# Mutational analysis of an antibody Fv against a DUF3791 protein

The target was a DUF3791 domain-containing protein from Bacillota.

Target sequence: MSEKEEILFMQTRLIRLAAEEWKLSMDKVLSLFKQAKVLDYIEKAYGIFHCEGDEAVLQDVEEYIDSKGLKIHA

Starting Fv (heavy chain H: and light chain L:, each numbered sequentially): VH: QVQLVQSGAEVKKPGASVKVSCKVSGYTFTDYAIHWVRQAPGKGLEWMGGFDIIEDDIIYAQKFQGRVTMTEDTSTDTAYMELSSLRSEDTAVYYCATVDIRSRKGSELDPWGRGTLVTVSS VL: QSALTQPPSASGSPGQSVTISCTGTSSDVRNRLIISWYQQHPGKAPKLMIYEVSKRPSGVPDRFSGSKSGNTASLTVSGLQAEDEADYYCSSLPPVGYRWVFGTGTKVTVL

Here is the predicted structure of the unmutated complex.
């Protein structure tokens, strides 16, 4: 599996995990991820994320979204 | 394989600036991200800054923000760290070290330069 | 922060094992697998001994091992030899940029 494919799979898993853990619709998760550029963040931070569990990555994504001034839960 | 050759020891007075160089040889310079770590005598390692692939830019530790400038010259494969407004507590060995960024998975500092002693005395 | 806590010293006799702890927070250790250990002899640059918690670079003997549990990472040096007398530093790399956090350092003495 190429590194590009590994990153894509992590991005996809994080979208699904975020919807499940945050109890948000897929549309809301995709909107938040687009506004905060989360997919780009995951790609650029893959040197750190590649050996972490998905729940730990999601926690880092939550902090990243918060740092952009966006609220996951209204 | 990759070798980091640092400039020689320097003695400075308080208030001066110092510029330390780190020449990368044996590999293509742009395949590595250069970071700077210092160590005061008898003390631990302190990260100062370096090229961050997440930001696609050089970043600095907050402690040094405003006093440190890190630059790179790809024509000579040399990285530089300049620290201004020197104080006696800036006396330390200054190391450059690399992260292999040929893939997105590189995340450890290896190898390290031999260090450059900077002594700041009044 | 720059606050991974290590014991200031550890010691052992030749042939014994020494384990060095490195304790941080969830953001520094528990949630991280970019955990490294560096060996530093006096007057020398740090040398990478362990990366990604437990992996050894080529040329590092297998008597150096790393592990992690909760907020604590550990380096174990088995079969202790005189040349293992050095300072040892842990580090972590949180995903807020490539901003290394180093441990406070441990001086290992071989008795």
């Amino acid at each position: 599996m190429s590194e590009k494919e590994e990153i894509l799979f992590m991005q996809t898993r994080l979208i699904r995990l975020a919807a499940e853990e945050w109890k948000l619709s897929m549309d809301k998760v995709l909107s938040l991820f687009k506004q905060a550029k989360v997919l780009d963040y995951i790609e650029k931070a893959y040197g750190i994320f590649h050996c972490e569990g998905d729940e730990a990555v999601l926690q880092d994504v939550e902090e990243y979204i918060d740092s952009k001034g966006l609220k996951i839960h209204a | 394989q990759v070798q980091l050759v640092q400039s020689g020891a320097e003695v400075k007075k308080p208030g001066a600036s110092v510029k330390v160089s780190c020449k990368v040889s044996g590999y293509t310079f742009t395949d590595y991200a250069i970071h700077w770590v210092r160590q005061a005598p008898g003390k631990g390692l302190e990260w100062m800054g370096g090229f961050d692939i997440i930001e696609d830019d050089i970043i600095y530790a907050q402690k040094f923000q405003g006093r440190v400038t890190m630059t790179e010259d790809t024509s000579t494969d040399t990285a530089y760290m300049e620290l201004s407004s020197l104080r006696s507590e800036d006396t330390a060995v200054y190391y450059c070290a690399t992260v292999d960024i040929r893939s997105r998975k590189g995340s450890e500092l290896d190898p390290w330069g031999r260090g450059t002693l900077v002594t700041v005395s009044s | 922060q720059s606050a991974l806590t290590q014991p200031p010293s550890a010691s052992g006799s030749p042939g014994q094992s020494v384990t060095i702890s490195c304790t941080g927070t969830s953001s520094d250790v528990r949630n991280r697998l970019i955990i490294s250990w560096y060996q530093q002899h006096p007057g020398k640059a740090p040398k990478l001994m362990i990366y990604e918690v437990s992996k050894r670079p080529s040329g590092v003997p297998d008597r150096f091992s790393g592990s992690k549990s909760g907020n604590t990472a550990s380096l174990t040096v088995s079969g202790l030899q005189a040349e293992d007398e050095a300072d040892y530093y842990c580090s972590s790399l949180p995903p807020v940029g490539y901003r290394w956090v180093f441990g406070t350092g441990t001086k290992v003495t071989v008795l």

All structures and outcomes reported here were predicted by computation, and none was measured.

## 1. H:I54V and H:G106T

H:I54, in CDR-H2, rested against target Y41, K44 and A45, while H:G106, in CDR-H3, grazed target G47. The pair was flagged as leaving predicted affinity about the same. The smaller valine lost Y41 but kept the other two contacts, and threonine still only grazed G47. The starting design remained the reference.

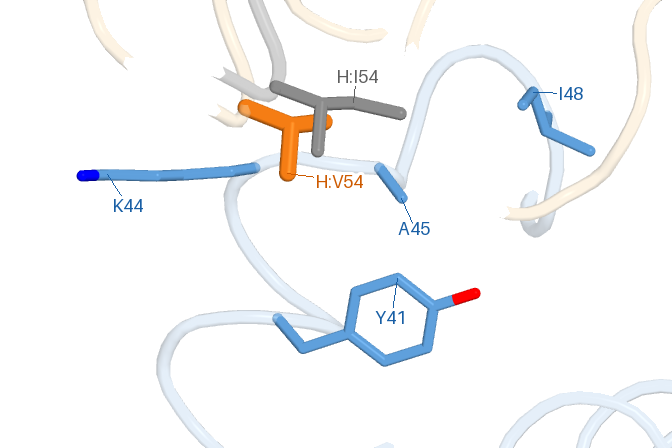
H:I54V, with the old side chain in gray, the new in orange, and target Y41, K44, A45 and I48 in blue. In every panel, a dashed line is a polar contact in that particular model; a bond that most other predictions lack is treated as absent in the text.

## 2. L:R32G and L:Y98N

L:R32, in CDR-L1, formed salt bridges with target E52 and D60, and L:Y98, in CDR-L3, lay against target I48. What these mutations produced was weaker predicted binding. The complex could not be modelled reliably, but losing either the charge pairing or the aromatic packing may have been responsible.

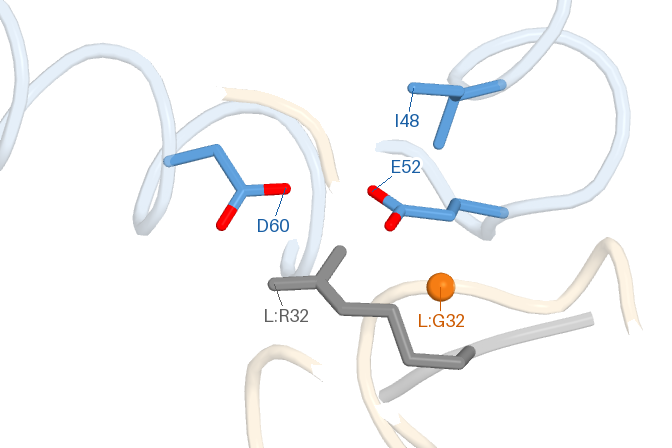
L:R32G with target I48, E52 and D60.

## 3. L:R32N and L:L33K

The same arginine was replaced together with L:L33, which touched target C51. Scored against the target, this variant showed a predicted loss in affinity. Its placement was uncertain, although asparagine, like glycine, lacks the positive charge that presumably suited target E52 and D60.

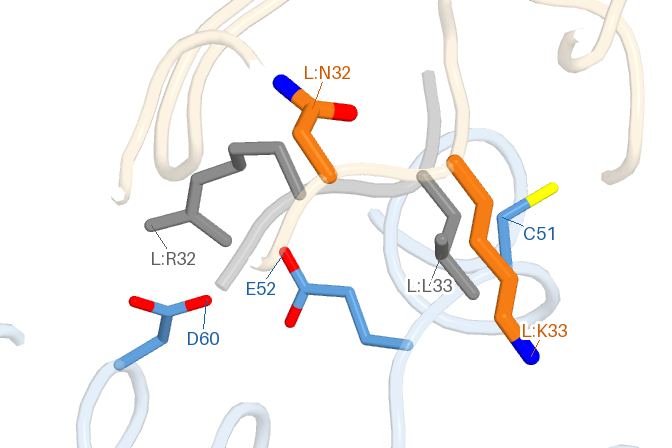
L:R32N and L:L33K with target C51, E52 and D60.

## 4. H:I54L and H:R104F

H:I54 contacted target Y41, K44 and A45. H:R104, in CDR-H3, lay against target E3, I7, E43 and Y46, with a salt bridge to E43 and backbone hydrogen bonds to E3 and G47. The pair was flagged for a large predicted affinity loss. No dependable structure emerged. Phenylalanine's inability to bond with E43 may have mattered, as may leucine's different branching.

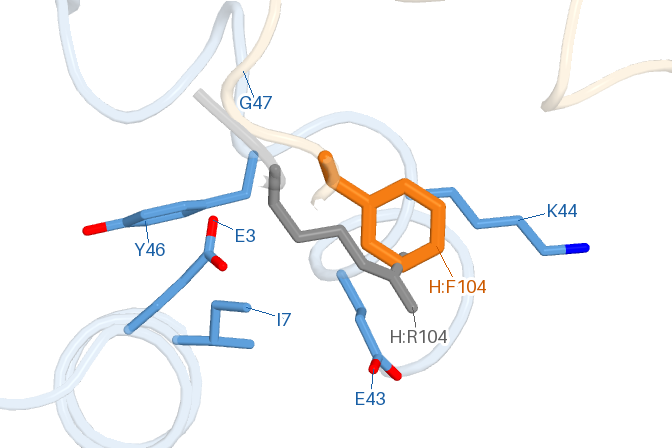
H:R104F with target E3, I7, E43, K44, Y46 and G47.

## 5. L:P94R

L:P94, in CDR-L3, made only glancing contact with target I48. Its mutation produced tighter predicted binding, and the variant became the reference. The arginine found no stable partner, but the binder shifted: L:V96 gained a backbone hydrogen bond to target Y41 and packed against E63 and Y64, while H:R104 lost target E3 and I7. Removing the rigid proline may have let the loop settle differently.

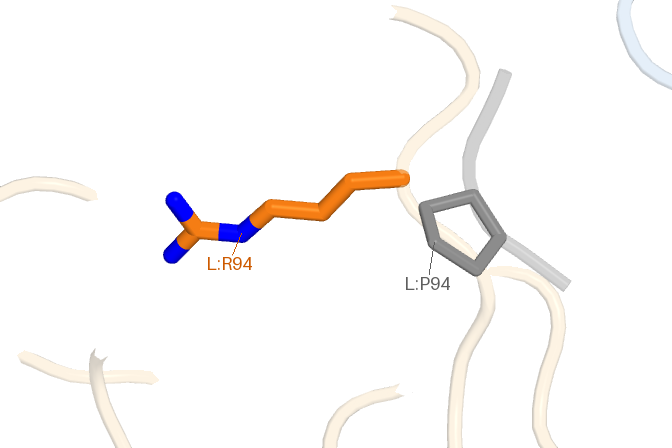
L:P94R, with no target residue near enough to draw.

## 6. L:I34V

L:I34, in CDR-L1, leaned on target I48. The variant showed essentially no change in computed affinity and was not retained. Valine still reached I48, suggesting that isoleucine's extra carbon was dispensable.

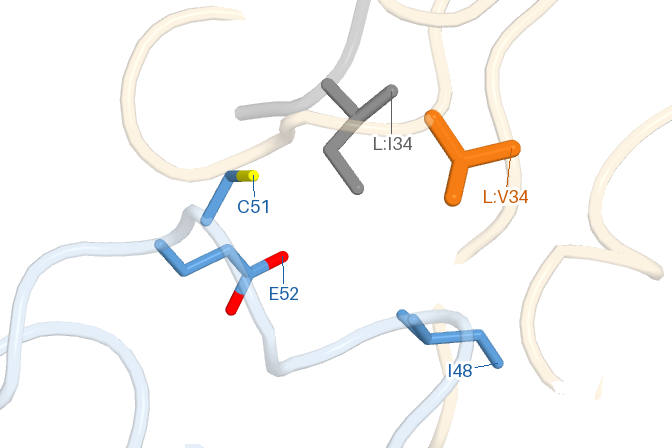
L:I34V with target I48, C51 and E52.

## 7. H:E55V and L:R30H

H:E55, in CDR-H2, formed a salt bridge with target K44, whereas L:R30 had no persistent target contact. The prediction flagged the pair as roughly neutral for affinity, and the reference stood. Neither new residue engaged the target, and L:I34 lost target I48. The salt bridge apparently contributed little in this arrangement.

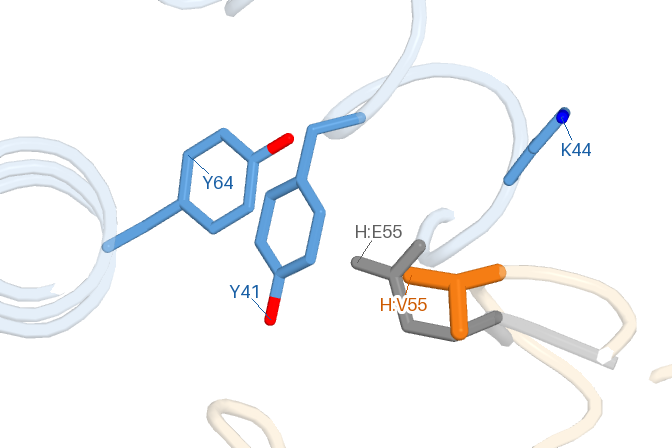
H:E55V with target Y41, K44 and Y64.

## 8. H:R104Y and H:K105R

H:R104 now hydrogen-bonded to the backbone of target E43 and K44, and H:K105 brushed target G47 and I48. What the mutations produced was largely unaltered predicted binding, and neither was kept. Tyrosine packed against target E3, while H:R105 formed a salt bridge with target E6 and hydrogen-bonded to H50. Loss of the salt bridge between L:R99 and target E63 may have helped offset these gains.

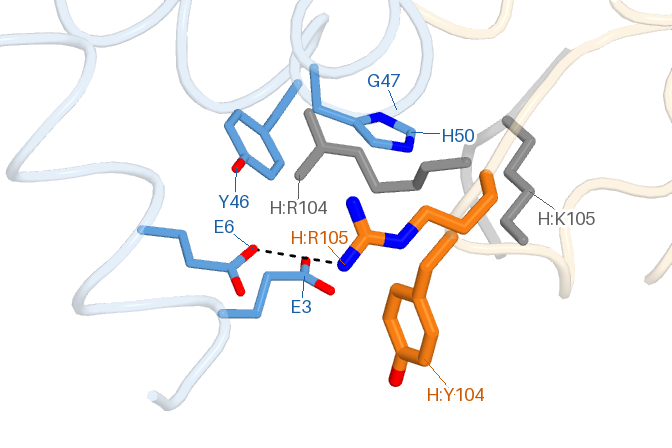
H:R104Y and H:K105R with target E3, E6, Y46, G47 and H50, the old binder overlaid on the new pose.

## 9. L:I34V and L:V53N

L:I34 touched target I48, while L:V53, in CDR-L2, made no lasting contact. Scored against the target, the variant gained predicted affinity and became the reference.

L:V34 contacted target I48 and C51, but L:N53 remained unengaged. H:I54 gained a backbone hydrogen bond to target K44, and H:E55 bonded to target Y64 and K68, while L:P95 lost target D60 and L:R99 lost target E63. Since L:I34V alone had been neutral, L:V53N probably contributed indirectly, by itself or together with the valine.

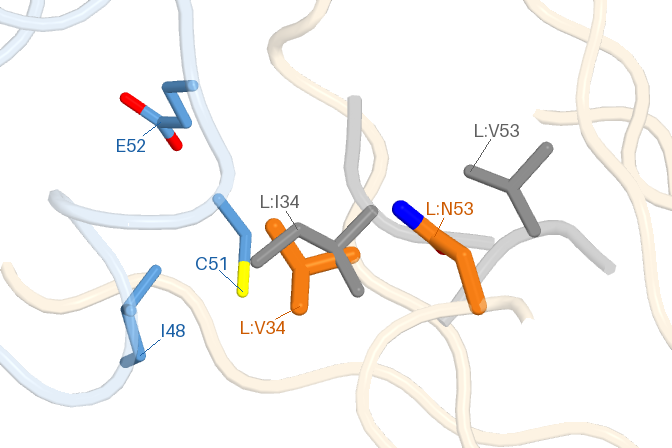
L:I34V and L:V53N with target I48, C51 and E52.

## 10. H:S103H and L:V29H

H:S103, in CDR-H3, skimmed target E3, and L:V29, in CDR-L1, had no regular target partner. The pair was flagged as making little difference to predicted affinity and was not kept. Although L:R32 gained a hydrogen bond to target Q59, neither histidine added a contact, consistent with both positions being peripheral.

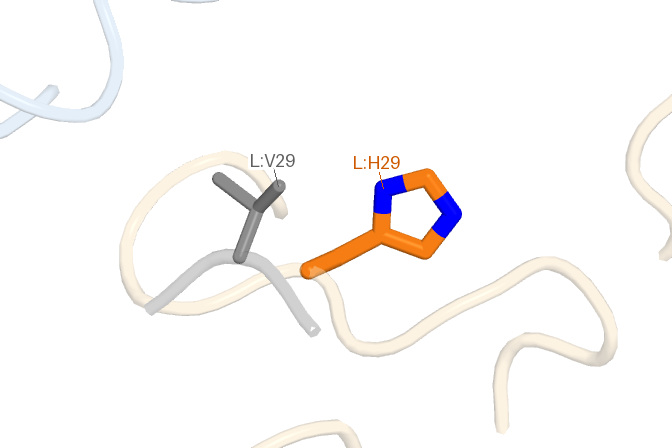
L:V29H, with the old binder overlaid on the new pose and no target residue near enough to draw.

## 11. H:G106D and L:R94T

H:G106 lightly touched target I48, as L:R94 did target D60. These mutations produced weaker predicted binding. Aspartate packed against target G47, threonine held no contact, and H:R104 gained a salt bridge to target E3. However, backbone hydrogen bonds from H:I54 to target K44 and from H:R104 to target G47 disappeared, and L:P95 left target Y41. Either mutation could have disturbed its loop.

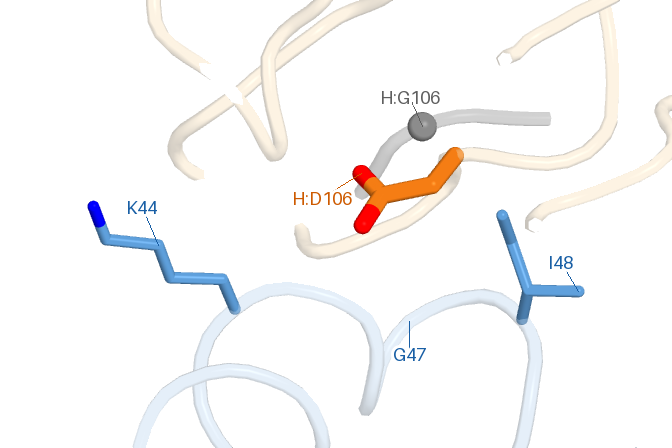
H:G106D with target K44, G47 and I48.

## 12. H:D56H

H:D56, in CDR-H2, formed a salt bridge with target K44. The variant showed a loss in computed affinity. Histidine made no stable contact, and three other bonds were lost: H:I54 to target K44, H:E55 to target K68, and H:R104 to target G47. The negative charge probably helped hold this loop beside the target's lysines in this reference.

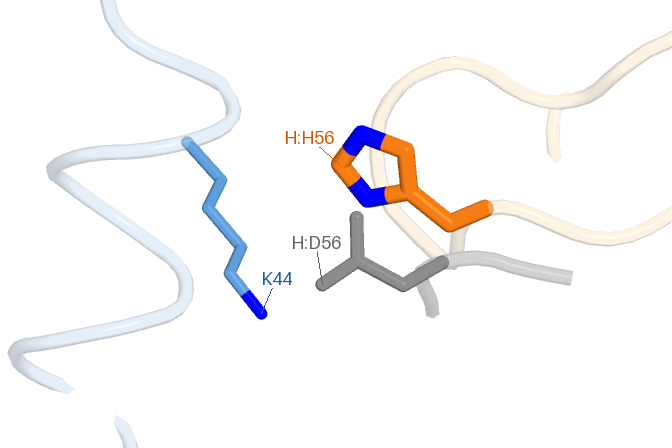
H:D56H with target K44.

## 13. H:R104Y and H:G106N

H:R104 held only a backbone hydrogen bond with target G47, and H:G106 grazed target I48. The pair was flagged for a predicted affinity gain, and the variant became the reference.

Tyrosine kept the G47 bond, packed against target E3, K4, I7, E43 and Y46, and hydrogen-bonded to E43 and, through its backbone, E3. Asparagine merely brushed G47. H:S103 bonded to target E3 and H:K105 to target E6, although H:I54 and H:D56 lost their bonds to target K44. A ring with a polar tip plausibly suited this partly acidic, partly hydrophobic patch. Yet tyrosine had brought no gain in variant 8, so its surroundings, possibly including H:N106, seemed to matter.

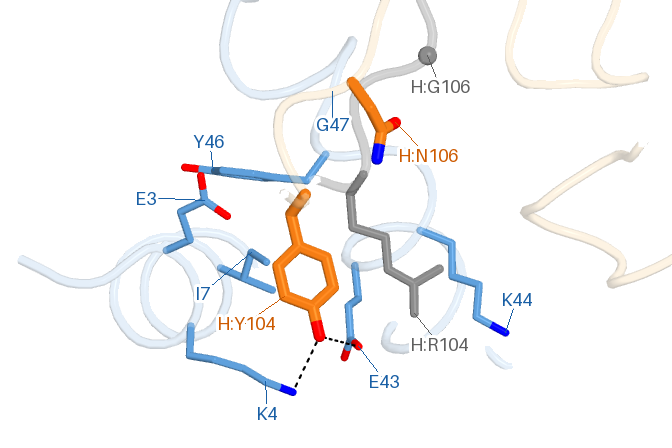
H:R104Y and H:G106N with target E3, K4, I7, E43, K44, Y46 and G47.

## 14. H:E55V and L:E52T

H:E55 hydrogen-bonded to target Y64 and paired with K68. L:E52, in CDR-L2, hydrogen-bonded to target H50 and lay against H50 and C51. What the mutations produced was much weaker predicted binding, with no reliable structure. The tolerance of H:E55V in variant 7 cast suspicion on L:E52T, but H:E55 had since changed partners, so either acid could have mattered.

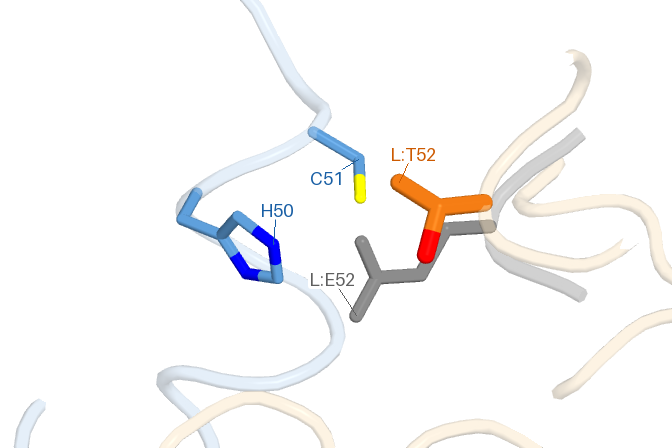
L:E52T with target H50 and C51.

## 15. H:I54V

H:I54 still rested against target Y41, K44 and A45. Scored against the target, the variant lost predicted affinity. Valine exchanged A45 for target Y64, L:P95 rearranged its contacts, and L:R32 lost target E52. Because this mutation had been tolerated alongside H:G106T in variant 1, the value of isoleucine's longer reach probably depended on the surrounding interface.

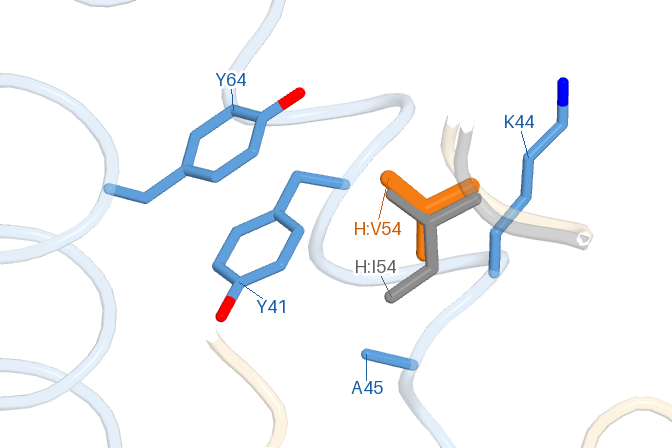
H:I54V with target Y41, K44, A45 and Y64.

## 16. H:Y104R and H:S107W

H:Y104 engaged target E3, K4, I7, E43, Y46 and G47, while H:S107 sat against target G47 and I48. The pair was flagged for a predicted affinity loss. Arginine gave up K4, E43 and Y46. Tryptophan additionally reached target A45, but L:L93 lost target I48. Lost aromatic packing, crowding near I48, or both may have been the cause.

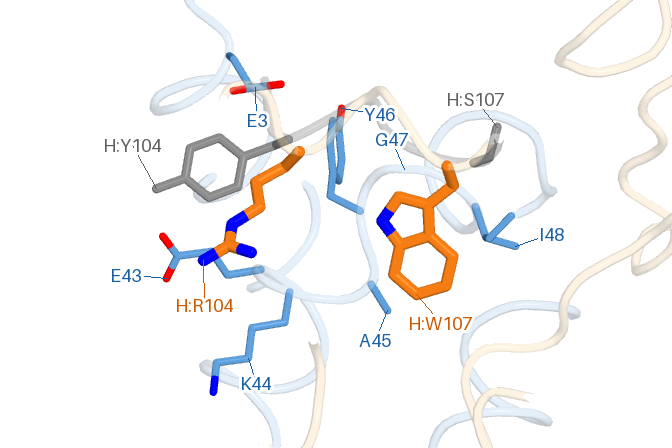
H:Y104R and H:S107W with target E3, E43, K44, A45, Y46, G47 and I48.

## The final design and the target's preferences

Variant 13 was the best design, with predicted binding far better than that of the starting Fv. It carried L:P94R, L:I34V, L:V53N, H:R104Y and H:G106N.

Final sequences: VH: QVQLVQSGAEVKKPGASVKVSCKVSGYTFTDYAIHWVRQAPGKGLEWMGGFDIIEDDIIYAQKFQGRVTMTEDTSTDTAYMELSSLRSEDTAVYYCATVDIRSYKNSELDPWGRGTLVTVSS VL: QSALTQPPSASGSPGQSVTISCTGTSSDVRNRLVISWYQQHPGKAPKLMIYENSKRPSGVPDRFSGSKSGNTASLTVSGLQAEDEADYYCSSLRPVGYRWVFGTGTKVTVL

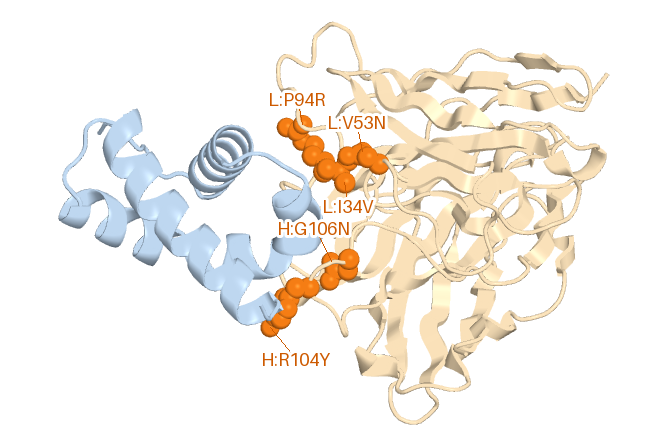
The final complex, with the target in pale blue, the binder in pale orange and side chains differing from the start as orange spheres.

The predictions favored tyrosine at H:104, accompanied by H:N106, across target I7, E43 and Y46. Hydrophobic packing came from H:I54 against target Y41 and A45, and from L:V34, L:L93 and L:P95 around target I48. Arginine was preferred to proline at L:94, where it ultimately paired with target E63, while L:V96 lay against target Y64.

Around this packing, the favored design offered complementary charged side chains: positive L:R32 for target D60 and E63, positive H:K105 for target E6, and acidic H:E55 and L:E52 for target K68 and H50, respectively.

The predictions disfavored H:D56H and, in the final interface, H:I54V. On the less direct evidence of paired mutations, they also argued against replacing L:R32 or L:E52, and against phenylalanine at H:104, aspartate at H:106, tryptophan at H:107 and threonine at L:94.